The binder, a nanobody, covers a mostly helical surface of a DUF2481 family protein from Bacteroides, where acidic and polar groups lie beside exposed tyrosine and methionine side chains. All structures and outcomes described here are computed, and none comes from an experiment. Residues are numbered sequentially along each chain, without an antibody numbering scheme.

Target sequence: MARKKTKESEVYRYFMLRLTNKEIAKLTDLSERTIQRMIKDGHYKEMAEPQPIAEKARSLRSKGLTYVAIAAALKCSKTSVYNYLKRSSKQ

Starting binder sequence: QVQLQESGGGLVQAGGSLRLSCAVSGITFDDYSMYWYRQAPGKQRELVAIIFSDGIAVYADSAKGRFTISRDNTKNTVYLQMDNLKPEDTAVYYCNAYRLGVAYWGQGTQVTVSS

Co-folded model of the target and the binder:
Amino acid sequence: MARKKTKESEVYRYFMLRLTNKEIAKLTDLSERTIQRMIKDGHYKEMAEPQPIAEKARSLRSKGLTYVAIAAALKCSKTSVYNYLKRSSKQ
Amino acid sequence: QVQLQESGGGLVQAGGSLRLSCAVSGITFDDYSMYWYRQAPGKQRELVAIIFSDGIAVYADSAKGRFTISRDNTKNTVYLQMDNLKPEDTAVYYCNAYRLGVAYWGQGTQVTVSS
């Protein structure tokens, strides 16, 4: 079914599926700048990752995974993994 | 001239319900995603719920299971049904109309939940 009036919901859905801004731009025929703006303005990051990722990172670390392996498993940067493993999470 | 006007706020006891409305004029309402935000004193404004132009609704964790966003495109109005209210829901609630980087805001309506 065509999604002509649902570009915002489509962007949200692809963001929640962890597609990159470049991939989302191709699928929606919107610029990456527009995608970045939608994600920021709509606070999609707050909707996606409120609590479990820091807990997941700590669980994986306790099982012996390296920061690199945790970053790959959680699809985030090594810097993000470092921050999740500190006493307080950021973002 | 674009206008967003919230209504339906007030004082309610914990466990109670309120329904907020936001009537919108001056835009092609069908094309806009509608948002509810809230801001408690001394806190940053936070997103509560979105209803996209296609009618798909999504919720912040604090709202899931208790709040329902809906829209009536024939009345150019978005609603927020708030059930099982808690004191931490006390805030000014704002509606927002958003399309591709353009946003319009209402003035807000106060919701106060007493324990």

At the outset, the binder's CDR2 lies against target Glu8, Ser9, Tyr12, Tyr44 and Met47. CDR1 touches target Gly42, CDR3 reaches Asp41, and the framework meets His43, Met47 and Pro50. Each mutant is built on and compared with the incumbent, the best design so far.

## Mutant 1

With histidine in place of binder Val58, the predicted association with the target deteriorates. This CDR2 valine rests against target Tyr12 and Met47, a nonpolar setting that may suit a larger, polar ring poorly. The mutant has no reliable modelled position on the target, and the starting design stays.

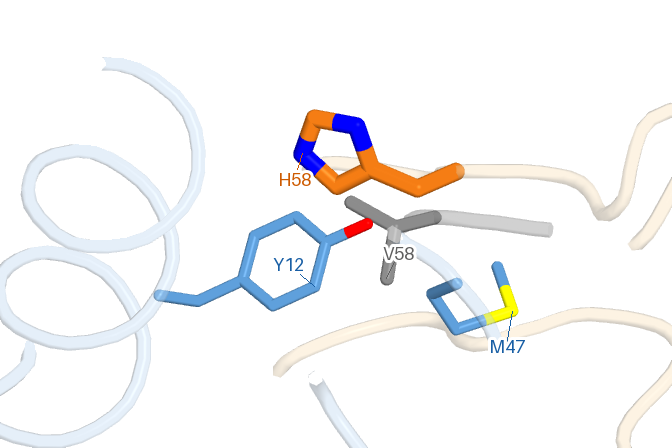
Histidine replaces binder Val58 near target Tyr12 and Met47, with the old side chain gray, the new one orange and target residues blue, as in all the close-ups. Each close-up shows one of several predicted models, with close polar atoms joined by dashes; the text follows the consensus of the predictions, so the two can differ.

## Mutant 2

The variant with serine in place of binder Phe52 and valine in place of Tyr98 has a lower estimated affinity than the incumbent. Phe52 in CDR2 spreads across target Glu8, Ser9 and Tyr12, while Tyr98 in CDR3 touches and hydrogen-bonds to target Asp41. The mutant's placement is uncertain, and either lost ring could be responsible. Neither mutation is kept.

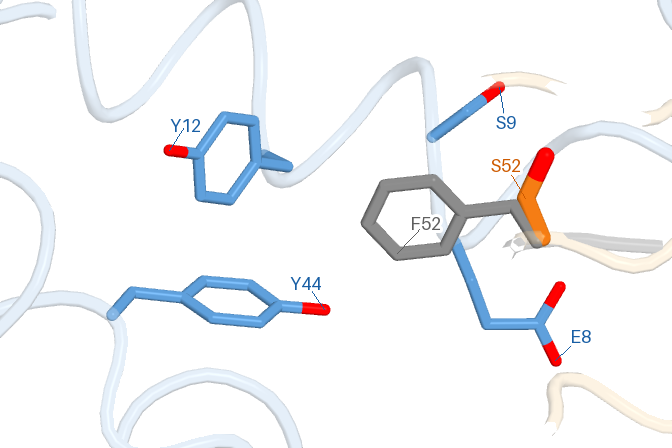
Serine replaces binder Phe52 near target Glu8, Ser9, Tyr12 and Tyr44, overlaid on the earlier design's pose.

## Mutant 3

Engineered into the incumbent, glycine in place of binder Ile50 loosens predicted binding. The isoleucine, in CDR2, leans on target Tyr44. Glycine offers no side chain there and may also make the strand more flexible. No dependable complex emerges, and Ile50 is retained.

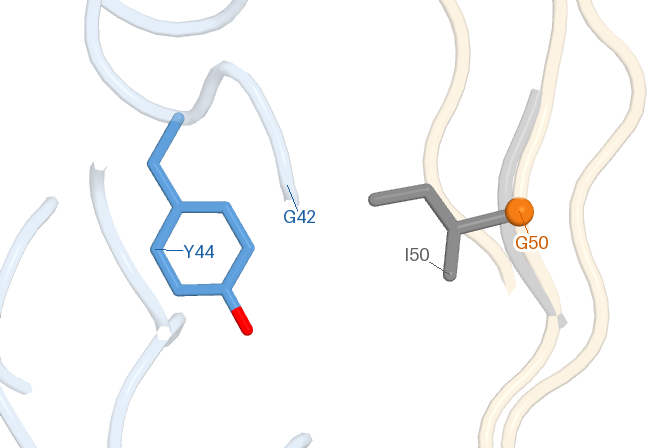
Glycine replaces binder Ile50 near target Gly42 and Tyr44, overlaid on the earlier design's pose.

## Mutant 4

Arginine in place of binder Ala103 shifts predicted binding favorably. The CDR3 alanine makes no lasting contact, whereas arginine hydrogen-bonds to the backbone of target Asp41 and lies against His43. Its reach and hydrogen-bond donors probably account for the gain, which comes even though binder Tyr37 loses its packing against His43. This mutant becomes the incumbent.

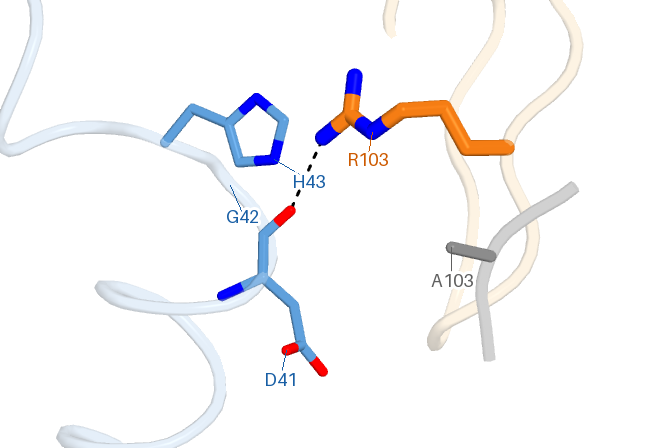
Arginine replaces binder Ala103 beside target Asp41, Gly42 and His43.

## Mutant 5

The binder bearing methionine in place of Val58 is predicted to stick to the target far worse than the incumbent. It cannot be placed with confidence, although methionine is nonpolar like valine. The site against target Tyr12 and Met47 therefore seems to demand a compact shape as well as hydrophobicity. Valine stays.

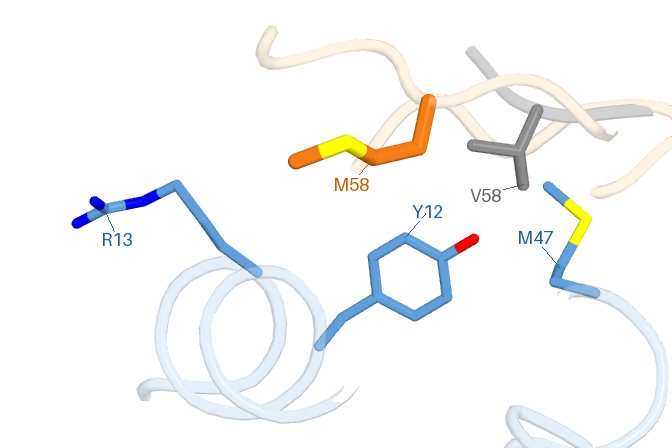
Methionine replaces binder Val58 near target Tyr12, Arg13 and Met47.

## Mutant 6

With glutamate in place of binder Asp31, threonine in place of Ile56 and lysine in place of Val58, the modelled association deteriorates sharply. In the incumbent, Asp31 in CDR1 forms a salt bridge with target Arg3, Ile56 in CDR2 covers Ser9, and Val58 meets Tyr12 and Met47. The mutant's binding geometry is unresolved. A long, charged lysine at a nonpolar site is a plausible cause, but it is not tested alone. All three mutations are dropped.

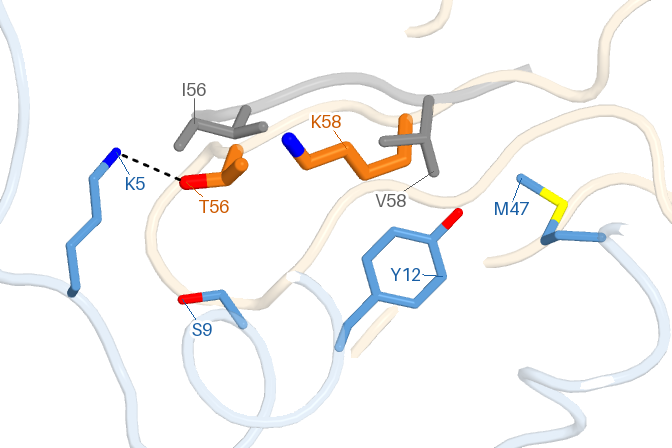
Lysine and threonine replace binder Val58 and Ile56 near target Lys5, Ser9, Tyr12 and Met47.

## Mutant 7

The variant with asparagine in place of binder Asp31, leucine in place of Phe52 and arginine in place of Val58 has a far lower estimated affinity than the incumbent. It removes the charge that pairs with target Arg3 and the ring that now spans Glu8, Ser9, Tyr12 and Tyr44, and it puts a bulky cation where valine meets Tyr12 and Met47. No trustworthy pose results, the effects cannot be separated, and the incumbent stands.

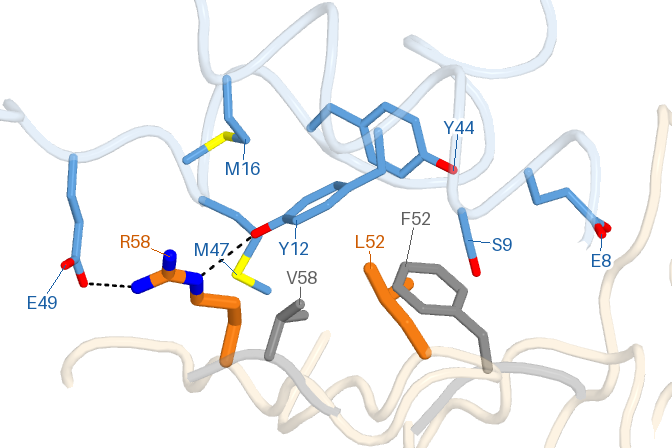
Leucine and arginine replace binder Phe52 and Val58 near target residues including Glu8, Tyr12, Tyr44 and Met47.

## Mutant 8

Introduced into the incumbent, glutamine in place of binder Ser33 greatly loosens predicted binding. This CDR1 serine hydrogen-bonds to target Glu8. Glutamine can also donate hydrogen bonds, so its extra length is the likelier problem, though the mutant's placement is too uncertain to confirm this. Ser33 is retained.

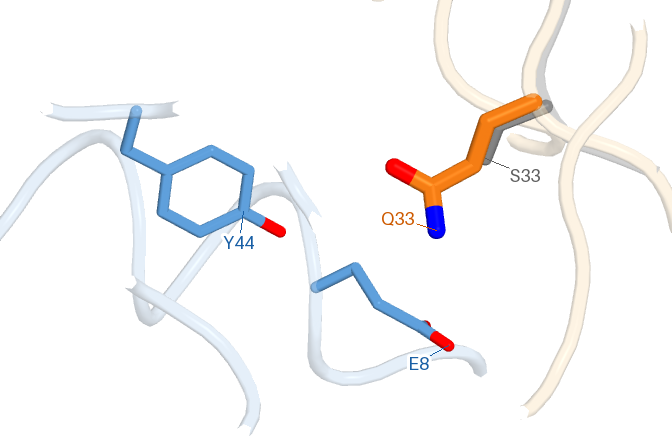
Glutamine replaces binder Ser33 near target Glu8 and Tyr44.

## Mutant 9

Histidine in place of binder Asp31, tyrosine in place of Phe52 and leucine in place of Val58 together shift predicted binding very unfavorably. Histidine cannot supply the negative charge facing target Arg3. The other mutations add only a hydroxyl to the ring on Glu8, Ser9, Tyr12 and Tyr44, and a carbon to the side chain on Tyr12 and Met47. A snug fit around target Tyr12 could explain the loss, but no firm pose shows which mutation matters. None is kept.

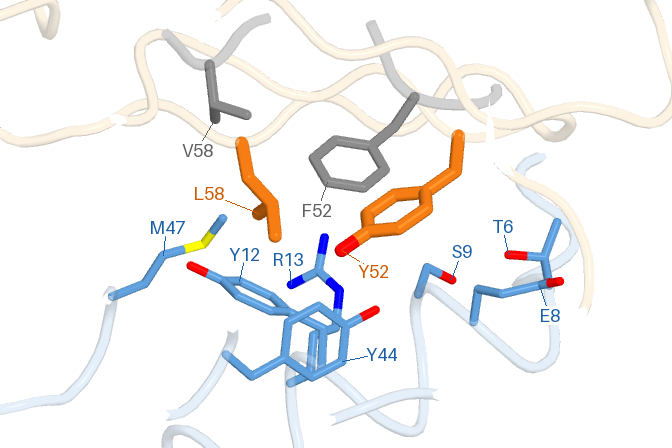
Tyrosine and leucine replace binder Phe52 and Val58 near target residues including Glu8, Ser9, Tyr12, Tyr44 and Met47.

## Mutant 10

The binder bearing glutamate in place of Asp31 and lysine in place of Val58 is expected to stick far worse than the incumbent. It too lacks a reliable pose, so the loss in mutant 6 does not require the mutation at Ile56. Glutamate keeps the charge facing target Arg3, which casts more suspicion on lysine beside Tyr12 and Met47. The pair is discarded.

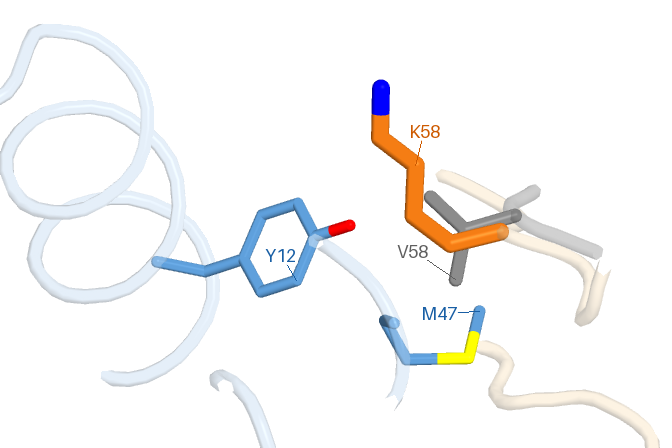
Lysine replaces binder Val58 near target Tyr12 and Met47.

## Mutant 11

With glutamine in place of binder Phe52 and leucine in place of Arg99, the predicted association deteriorates severely. Arg99 in CDR3 sits close to target Arg3, so leucine might relieve some repulsion. Glutamine, however, lacks the flat nonpolar face that Phe52 presents to target Glu8, Ser9, Tyr12 and Tyr44, and this may be the greater effect. The complex is poorly defined, and neither mutation is adopted.

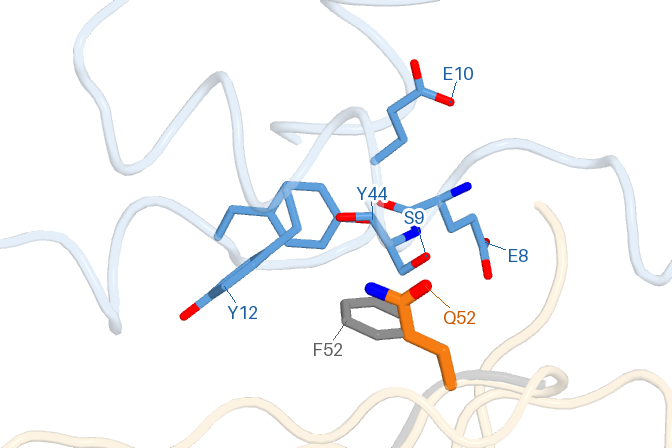
Glutamine replaces binder Phe52 near target Glu8, Ser9, Glu10, Tyr12 and Tyr44, overlaid on the earlier design's pose.

## Mutant 12

The variant with tryptophan in place of binder Asp31, histidine in place of Tyr98 and threonine in place of Val102 has a higher estimated affinity than the incumbent. Tyr98 by now only rests against target Asp41, whereas His98 both touches it and hydrogen-bonds to its backbone. Binder Arg103 also gains a hydrogen bond to target His43. Trp31 gives up the salt bridge to target Arg3 without forming a stable contact, so that bridge appears dispensable. Position 102 in CDR3 makes no persistent contact before or after.

The new hydrogen bonds may explain the gain, although no mutation is isolated. All three enter the incumbent.

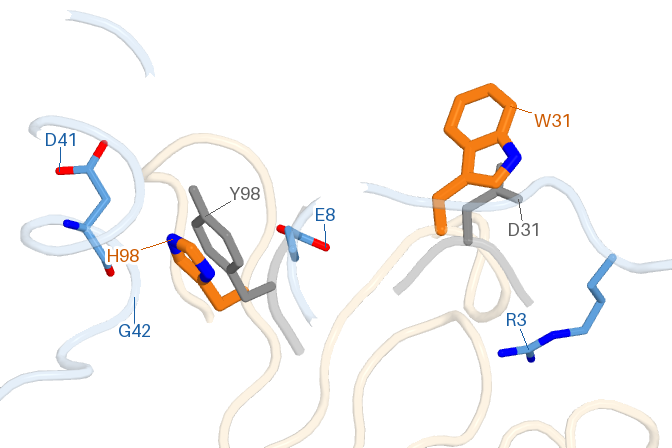
Histidine and tryptophan replace binder Tyr98 and Asp31 near target Arg3, Glu8, Asp41 and Gly42.

## Mutant 13

Engineered into the incumbent, aspartate in place of binder Ser53 and arginine in place of Leu100 tighten predicted binding. Ser53 in CDR2 only grazes target Arg3 and Thr6. Asp53 sits against Thr6 and hydrogen-bonds to its side chain and backbone, while its own backbone bonds to target Lys5. A short carboxylate is a good acceptor for such an exposed loop.

In CDR3, Leu100 merely brushes target Asp41, and Arg100 lies near the like-charged Arg3, as binder Arg99 does once more. The contacts thus point to Asp53 as the likelier source of the gain, though it is not tested alone. Both mutations are carried forward.

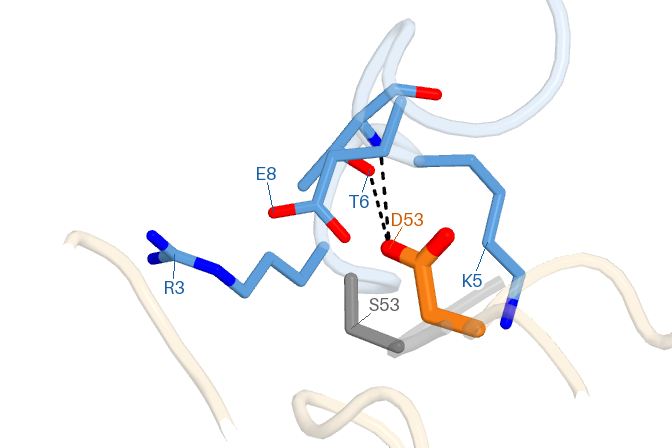
Aspartate replaces binder Ser53 beside target Arg3, Lys5, Thr6 and Glu8.

## Mutant 14

Threonine in place of binder Gly101 and serine in place of Arg103 shift predicted binding very unfavorably. Gly101 in CDR3 only skims target Asp41, while Arg103 hydrogen-bonds to the Asp41 backbone and to His43, against which it also packs. Serine is probably too short to do the same, and threonine may constrain the loop. No convincing pose is found, and both are rejected.

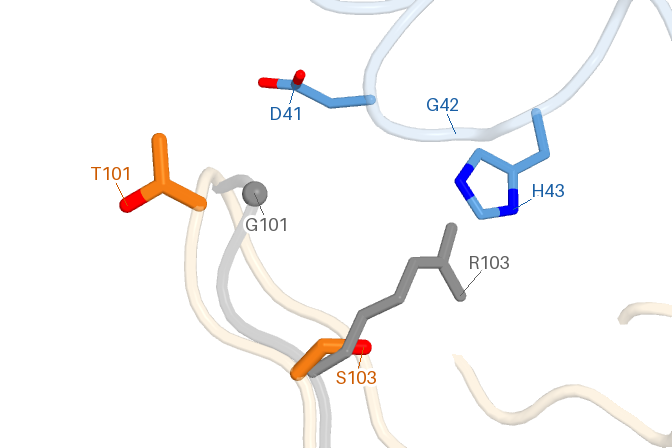
Serine and threonine replace binder Arg103 and Gly101 near target Asp41, Gly42 and His43, overlaid on the earlier design's pose.

## Mutant 15

The binder bearing valine in place of Arg103 is predicted to stick far worse than the incumbent. Valine has no side-chain donors for target Asp41 or His43, and the complex becomes ill defined. This single mutation supports the inference that position 103 needs a long, polar side chain. Arginine stays.

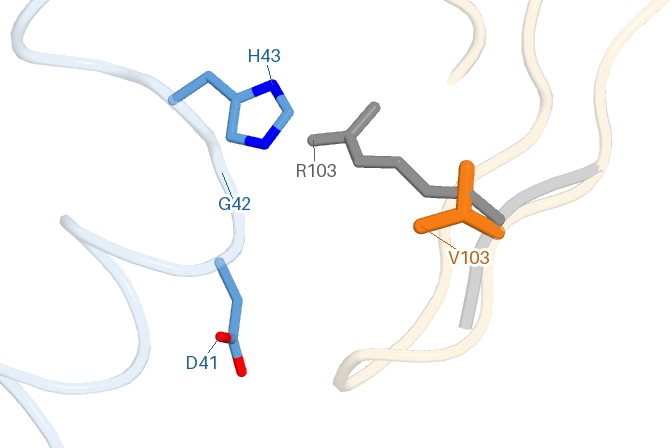
Valine replaces binder Arg103 near target Asp41, Gly42 and His43, overlaid on the earlier design's pose.

## Mutant 16

With glycine in place of binder Ser33, arginine in place of Tyr35 and valine in place of Ile50, the computed association deteriorates greatly. Ser33 hydrogen-bonds to target Glu8, and Tyr35 in CDR1 lies on Gly42 and bonds to its backbone. Ile50 now only lightly touches target Gly42, Tyr44 and Met47. Losing the CDR1 contacts is a plausible cause, but the mutant's uncertain placement leaves this open. The incumbent is unchanged.

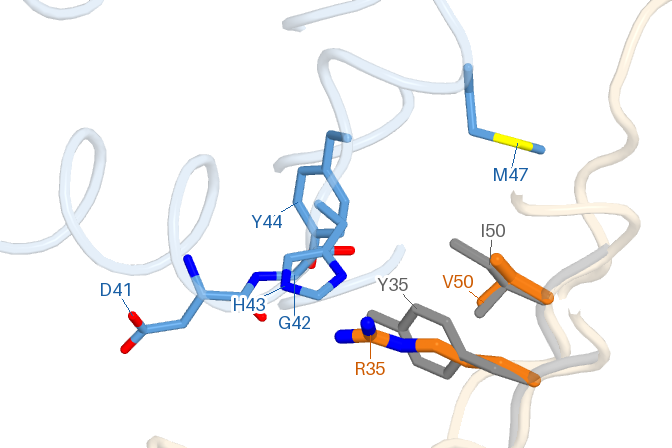
Arginine and valine replace binder Tyr35 and Ile50 near target Asp41, Gly42, His43, Tyr44 and Met47, overlaid on the earlier design's pose.

## Mutant 17

The variant with glycine in place of binder Asp53 and glutamate in place of Val58 has a far lower estimated affinity than the incumbent. Gly53 keeps none of the bonds to target Lys5 and Thr6. Glu58 still touches target Tyr12 and forms a salt bridge with Arg13, but it leaves Met47, which binder Ile50 now contacts.

Elsewhere, binder Trp31 loses the packing on target Arg3 that it has in the incumbent, Ser33 loses its bond to Glu8, and Arg99 is no longer near Arg3. The new salt bridge apparently cannot offset a weaker hold on the target's N-terminal region. Neither mutation is kept.

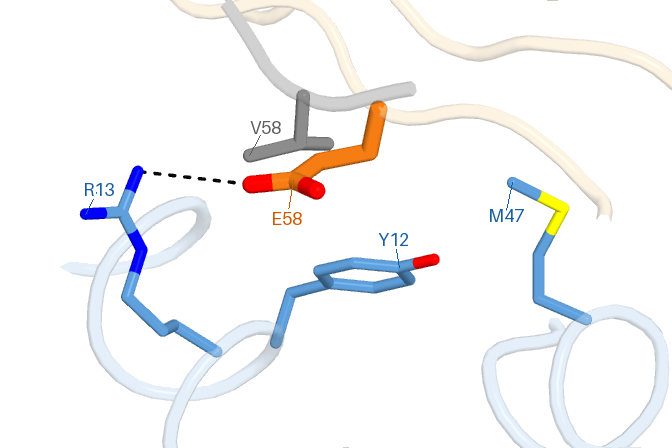
Glutamate replaces binder Val58 near target Tyr12, Arg13 and Met47.

## The resulting design

Mutant 13 is the best design overall. It carries Trp31, Asp53, His98, Arg100, Thr102 and Arg103, its modelled interface is confident, and it is predicted to bind far better than the starting design.

Final binder sequence: QVQLQESGGGLVQAGGSLRLSCAVSGITFDWYSMYWYRQAPGKQRELVAIIFDDGIAVYADSAKGRFTISRDNTKNTVYLQMDNLKPEDTAVYYCNAHRRGTRYWGQGTQVTVSS

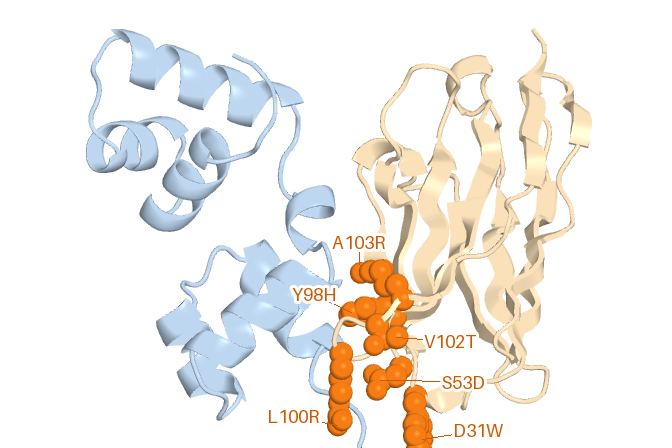
The whole final complex shows the target in pale blue and the binder in pale orange, with side chains that differ from the start as orange spheres.

The predictions favor a close-fitting nonpolar patch around target Tyr12. On the binder, this means phenylalanine at 52 across target Glu8, Ser9, Tyr12 and Tyr44, compact valine at 58 against Tyr12 and Met47, and isoleucine retained at 50. Binder Ile56 and Leu47 extend the packing to target Ser9 and to Glu46 and Met47, respectively.

Around this patch, the predictions favor hydrogen bonds, often to the target's backbone. The best-supported addition is a long donor, arginine at binder position 103, reaching target Asp41 and His43. Nearby, binder His98 bonds to target Asp41, Tyr35 to Gly42 and Tyr37 to His43. Toward the target's N-terminus, short polar side chains appear to fit best, with binder Asp53 at target Lys5 and Thr6, Ser33 at Glu8 and Asp54 at Ser9.

The predictions argue against larger or charged residues at binder position 58, glutamine at 33, glycine at 50 and short side chains at 103. Every mutant that replaces Phe52 also fares worse, though always alongside other mutations. Charge pairing appears secondary, since the best design gives up a salt bridge to target Arg3 and tolerates arginines close to it.